Substitutions in a nanobody against a Chlamydiia plasmid stabilization protein

The target is a plasmid stabilization system family protein from Chlamydiia, possibly a single domain of it: MIYAIEITDKVAKKLLKFPKKDKERIVRTIDSLSESPRPQGVRKLRGIDKLTLLRIRVGKYRIVYTIQDDLLLVLIIDVDHRKDIYSEY

The starting nanobody, numbered sequentially rather than by an antibody scheme: QVQLVETGGGLVQAGGSLRLSCATSGFTFSDNSMGWYRQAPGKERELVASISDDGYTYYADSVKGRFTISRDNAKNTISLEMNSLKPDDTAVYYCNIIFGPFLILINWGQGTQVTVSS

Predicted structure:
């Protein structure tokens, strides 16, 4: 199964501010979710009632996303540099 | 704030030419691949041409040999030279940033209309 991947304007703007090598590594990881939306090491977060939030790591970064299996869709909710004390997820 | 502004569209007769331009701001243009897309009424948006940050180009089969994409990193712009235009090229044309082969871009500008009459 191949999942479509969507990012919002907010996520895109964050990616554009990261160093080029980090952005490229994050993008490759996001792209891999299309074939493997629940990779080894994925962590389920407390989600909103209708949505389960998932988290994966890429180096010092976190990718937060949700999966709509019936739509074959992965939606990227946030990408951020790891912030231990200030992480909301 | 990221901005993408398409210009250069218009009405031309079949066999004619147009040059589209995309002015960008709010991101490091030279670090990013860029593309031109088009959407005809009732059809899905399709990638027409792309250009990587280091200058490698791709063209859809339907436009290969007729369209040329280029970039100007000093002006933060991409362009699409369209020659030998056909009525089937009629569409709204959009530019955007390309992040990867599986990412769907959801932040689109107004686009620029190209209409090719027979």
């Amino acid at each position: 199964m191949i999942y479509a991947i969507e990012i919002t304007d907010k996520v895109a703007k964050k990616l554009l501010k990261f160093p080029k090598k980090d952005k490229e590594r994050i993008v490759r990881t996001i792209d891999s979710l299309s074939e493997s939306p629940r990779p080894q090491g994925v962590r389920k977060l407390r989600g909103i009632d209708k949505l389960t939030l998932l988290r994966i790591r890429v180096g010092k970064y976190r990718i937060v996303y949700t999966i709509q299996d019936d739509l074959l869709l992965v939606l990227i909710i946030d990408v951020d540099h790891r912030k231990d004390i200030y992480s909301e997820y | 704030q990221v901005q993408l502004v398409e210009t250069g569209g218009g009405l031309v007769q079949a066999g004619g030419s147009l040059r589209l331009s995309c002015a960008t701001s709010g991101f490091t243009f030279s670090d990013n691949s860029m593309g031109w897309y088009r959407q005809a009424p009732g059809k899905e948006r399709e990638l027409v041409a792309s250009i990587s940050d280091d200058g490698y180009t791709y063209y859809a089969d339907s436009v290969k040999g007729r369209f040329t994409i280029s970039r100007d990193n000093a002006k933060n712009t991409i362009s699409l030279e369209m020659n030998s235009l056909k009525p089937d090229d009629t569409a709204v044309y959009y530019c955007n940033i390309i992040f990867g082969p599986f990412l769907i871009l959801i932040n689109w500008g107004q686009g620029t209309q190209v209409t090719v009459s027979s």

Nothing here is measured in a laboratory; every structure and every outcome is computed.

Round 1 combines Y58N in CDR2 with I106T in CDR3, and the modelled interface improves. Neither residue at position 58 makes steady contact. Binder I106 packs against target I7, whereas threonine hydrogen-bonds to the backbone of target D9. Binder L105 picks up contact with I7, and binder F102 stops packing against target D31. A hydroxyl plausibly suits exposed backbone, but neither substitution can be credited alone. Both enter the template, the best design so far.

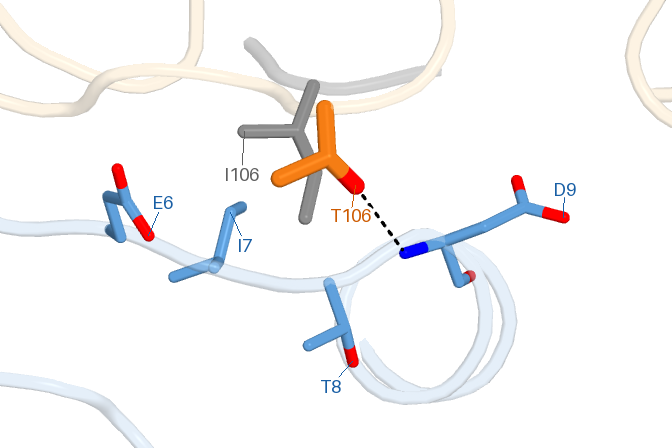
I106T beside target E6, I7, T8 and D9, with the old side chain gray, the new one orange and target residues blue. In every panel, a dashed line is a polar contact in that particular model; some don't hold up in repeat predictions, and the text doesn't count them.

Round 2 pairs I97V with F99P in CDR3, and the result is computed to be highly unfavorable. In the template, I97 rests on target L16, while F99 lies against target I7, A12, L15, L16, K23 and V27, a largely hydrophobic patch. The variant cannot be placed reliably on the target. Both side chains shrink and proline restricts the backbone, so the cause is ambiguous. The pair is dropped.

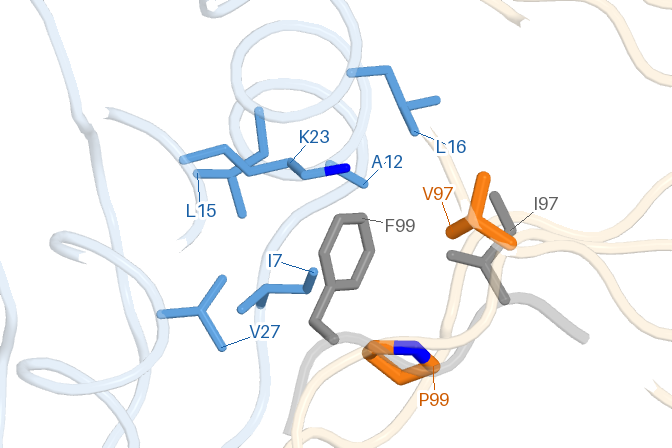
F99P and I97V with target I7, A12, L15, L16, K23 and V27.

In round 3, F102G in CDR3 is predicted to improve binding. The phenylalanine packs against target I2, I5 and S34, and its backbone hydrogen-bonds to target I5 and D31. Glycine only grazes I5. These lost contacts do not explain the gain, though glycine's flexibility may let the loop settle more comfortably. G102 joins the template.

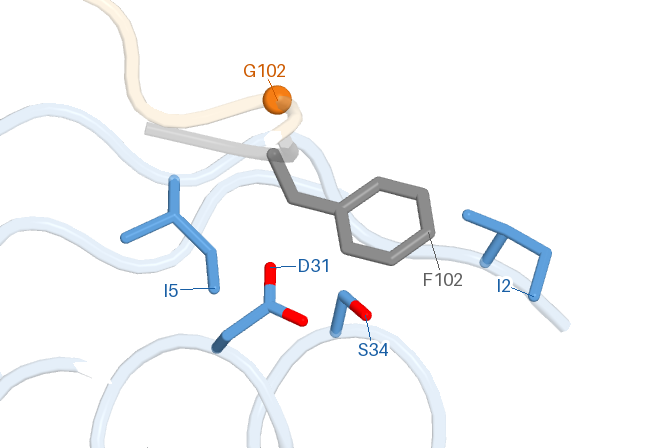
F102G with target I2, I5, D31 and S34.

Round 4 makes L105P in CDR3, giving what is expected to be a weaker binder. Leucine packs against target I7, which proline hardly reaches. Binder L103 gains contact with target I7 and V27, but binder F99 loses target K23 and V27. Proline may reshape the loop enough to shift the aromatic ring. The template keeps L105.

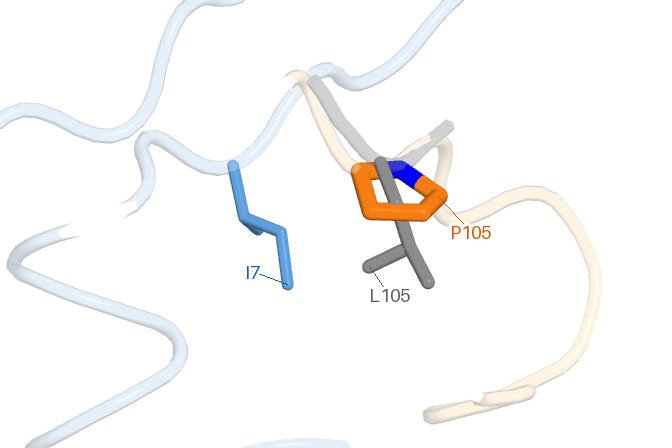
L105P beside target I7.

With D31I and N32D in CDR1, round 5 sees the modelled interface deteriorate sharply. Binder D31 lies against target K20, and binder N32 hydrogen-bonds to target K23; the variant has no dependable binding mode. Moving the negative charge along by one residue and adding a hydrophobic branch may spoil the fit to these lysines, although the effects cannot be separated. Neither is kept.

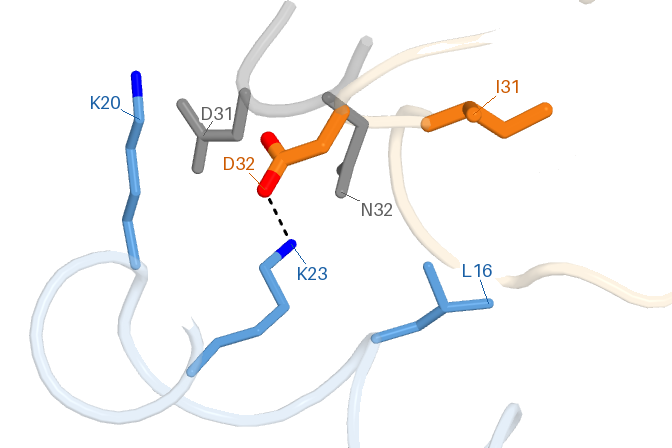
N32D and D31I with target L16, K20 and K23.

Round 6 tries F99T alone, which is predicted to impair binding severely. The ring's contacts, from target I7 across to V27, give way to an uncertain placement of the whole nanobody. Threonine is probably too short and polar to cover that patch, and F99 stays.

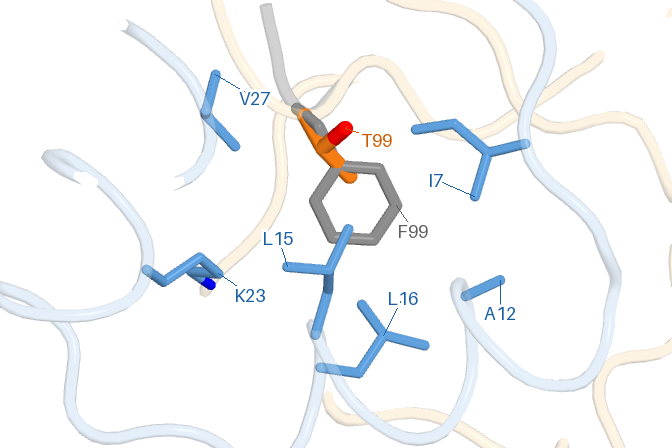
F99T with target I7, A12, L15, L16, K23 and V27.

F27P, in CDR1, is the substitution in round 7 and is computed to be strongly unfavorable. Binder F27 packs against target L16, and with proline no reliable complex emerges. The loss could reflect missing hydrophobic cover, a distorted CDR1, or both. The template is unchanged.

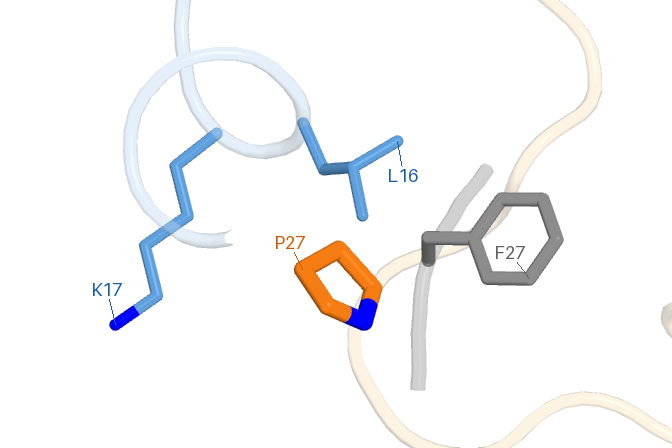
F27P near target L16 and K17.

Round 8 introduces L103I in CDR3, and this design is expected to be a stronger binder. Leucine contacts target I30 and D31, while isoleucine contacts target I7 and I30. The size is the same, but branching nearer the backbone seems to let the side chain bridge hydrophobic residues on the target's strand and helix. I103 is carried forward.

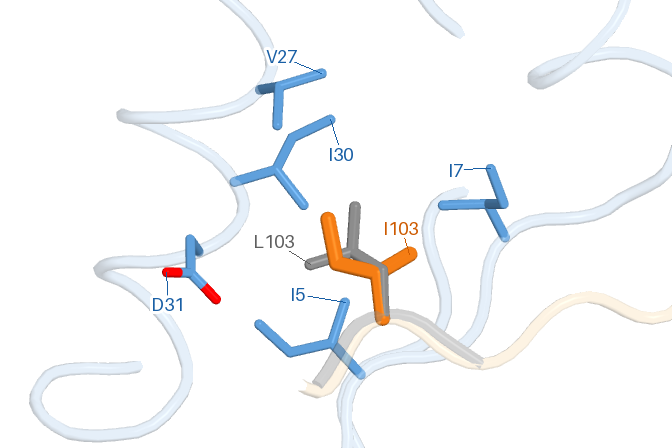
L103I with target I5, I7, V27, I30 and D31.

In round 9, N107V in CDR3 leaves predicted binding about the same. Asparagine both touches and hydrogen-bonds to target D9; valine only touches it. Binder T106 also loses its bond to the D9 backbone. These bonds appear to add little, perhaps because water can replace them. The template retains N107.

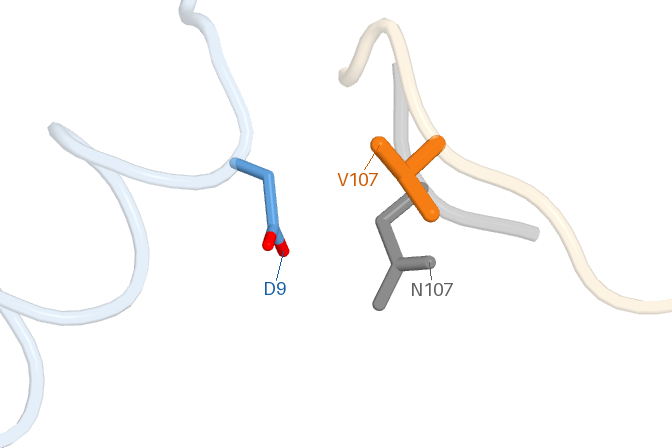
N107V beside target D9.

Round 10 combines F99K and N107G, and the modelled interface deteriorates badly. The template has F99 on the hydrophobic patch and N107 on target D9, but the variant finds no trustworthy position. Earlier rounds make F99K the likelier cause, since it brings a charge to a nonpolar surface, though glycine's share is unknown. Both are discarded.

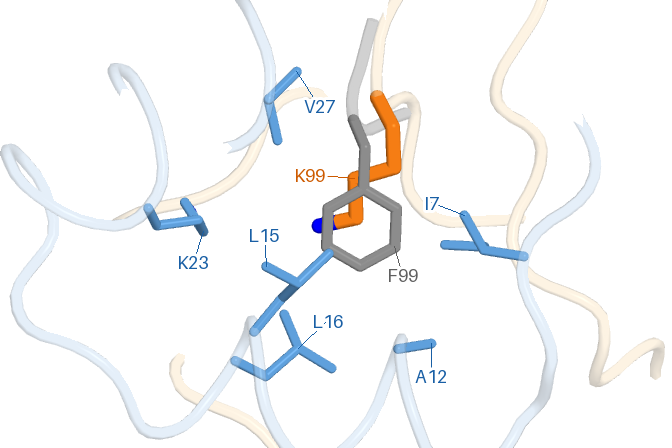
F99K, laid onto the earlier design's pose, with target I7, A12, L15, L16, K23 and V27.

Round 11 tests D53W in CDR2, which is computed to be roughly neutral. Aspartate forms a salt bridge with target K20 but also sits near the like charge of target E24. Tryptophan simply packs against K20. Removing a repulsion and adding packing may offset the lost attraction. D53 remains.

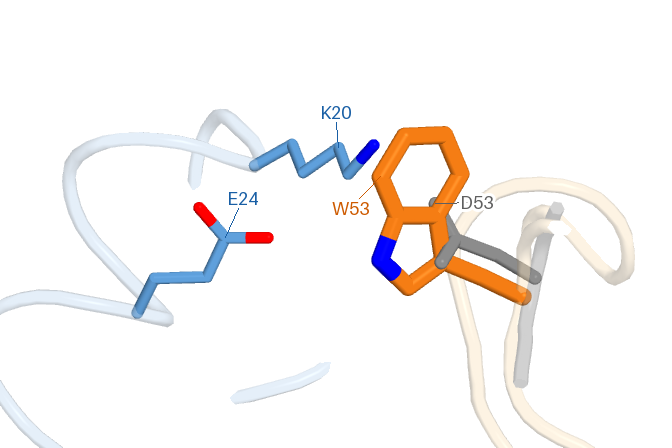
D53W with target K20 and E24.

F99N follows in round 12 and is expected to give a far weaker binder. Where phenylalanine spreads over target A12, L15, L16 and their neighbors, asparagine yields no credible docked arrangement. A small polar amide presumably cannot stand in for a broad nonpolar face, and it is not adopted.

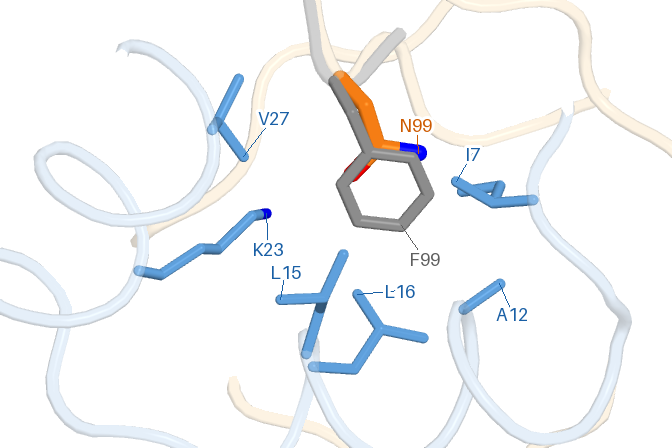
F99N with target I7, A12, L15, L16, K23 and V27.

Round 13 makes F99L, and this is predicted to impair binding greatly. Leucine reaches the same target residues as phenylalanine but only brushes them. Binder T106 gains contact with target T8, binder N107 loses its bond to target D9, and binder D53 is no longer close to target E24. Hydrophobicity alone seems insufficient: the ring's size and flat shape probably matter too. The template keeps F99.

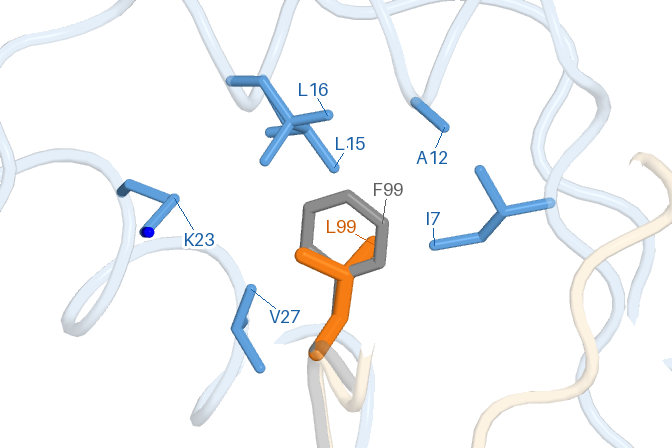
F99L with target I7, A12, L15, L16, K23 and V27.

In round 14, T106I restores the starting residue, and the modelled interface holds about level. Threonine here packs against target E6 and hydrogen-bonds to the backbone of target I7 and D9. Isoleucine packs against target E6, I7 and T8, with a main-chain bond to I7, and binder V2 gains contact with target L16. Packing apparently substitutes for polar bonding, which cautions against crediting threonine for round 1. T106 stays.

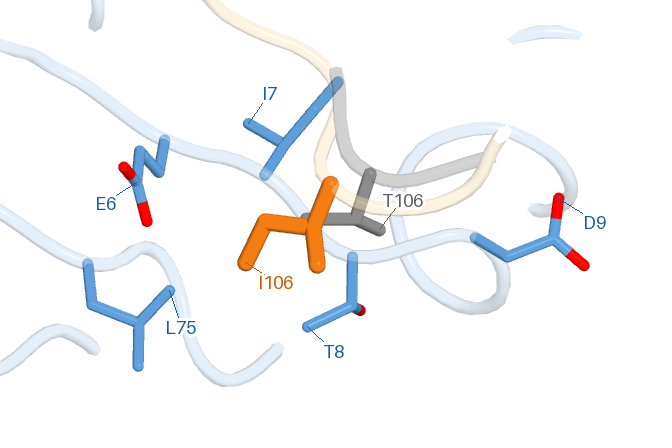
T106I with target E6, I7, T8, D9 and L75.

Round 15 brings M34L in CDR1, a substitution computed to be favorable. Neither methionine nor leucine contacts the target steadily, but binder V2, in the framework, comes to rest on target L16. That contact also appears in round 14 without benefit, so it is an incomplete explanation; an indirect effect on the nanobody's internal packing is possible. L34 enters the template.

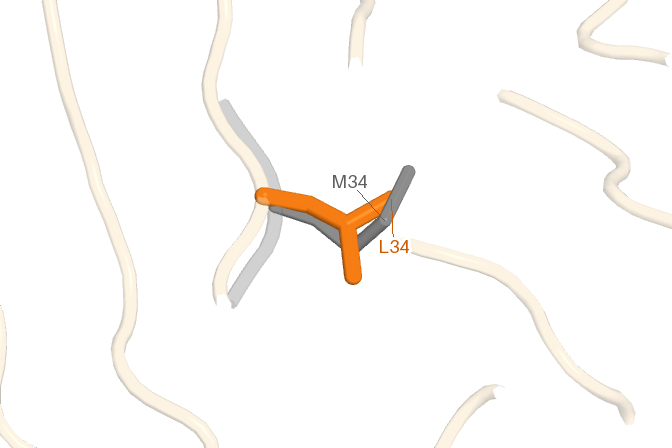
M34L, with no target residue close enough to be drawn.

Round 16 tries N32Y in CDR1, and the modelled interface deteriorates drastically. Asparagine hydrogen-bonds to target K23, whereas tyrosine packs against target L16 and K23 and bonds to the L16 backbone. Binder D31 loses its contacts with target K20 and K23, and binder D53 is no longer near target E24. The bulky ring seems to gain its contacts by displacing its neighbors. N32 is retained.

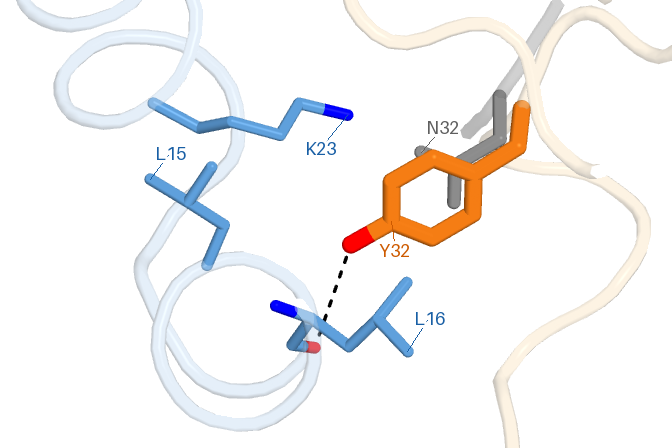
N32Y with target L15, L16 and K23.

The best design is the template from round 15, carrying M34L, Y58N, F102G, L103I and I106T. It has a confidently modelled interface and is expected to be a much stronger binder than the starting nanobody.

Its sequence is: QVQLVETGGGLVQAGGSLRLSCATSGFTFSDNSLGWYRQAPGKERELVASISDDGYTNYADSVKGRFTISRDNAKNTISLEMNSLKPDDTAVYYCNIIFGPGIILTNWGQGTQVTVSS

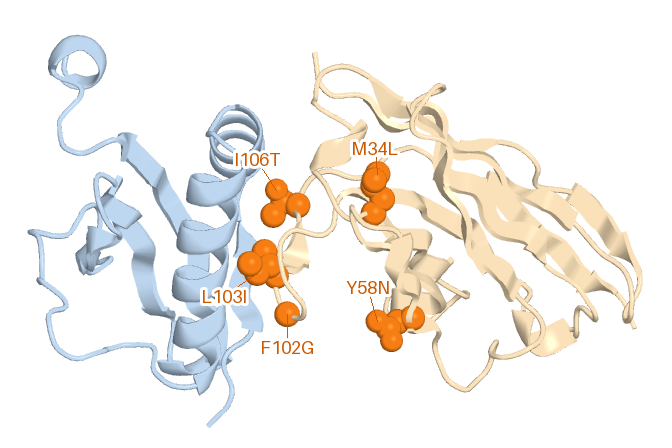
The whole final complex, with the target pale blue, the binder pale orange and side chains that differ from the start as orange spheres.

Against this target, the predictions favor hydrophobic cover where its strand meets its helices. Binder position 99 is best served by phenylalanine, spanning target I7, A12, L15, L16, K23 and V27; even leucine falls far short. Binder V2, F27 and I97 gather around target L16. Along CDR3, the models prefer glycine to phenylalanine at 102 and isoleucine to leucine at 103, while binder I104 pairs its backbone with target I5 and I7, and binder L105 packs against I7.

Near target K20 and K23, the predictions favor keeping the compact, polar binder residues D31 and N32. Binder positions 53, 106 and 107 tolerate the nonpolar replacements tried, and leucine at 34 appears to help without steady target contact. The changes they argue against are smaller or polar residues at 99, proline at 27 or 105, and a bulky aromatic at 32.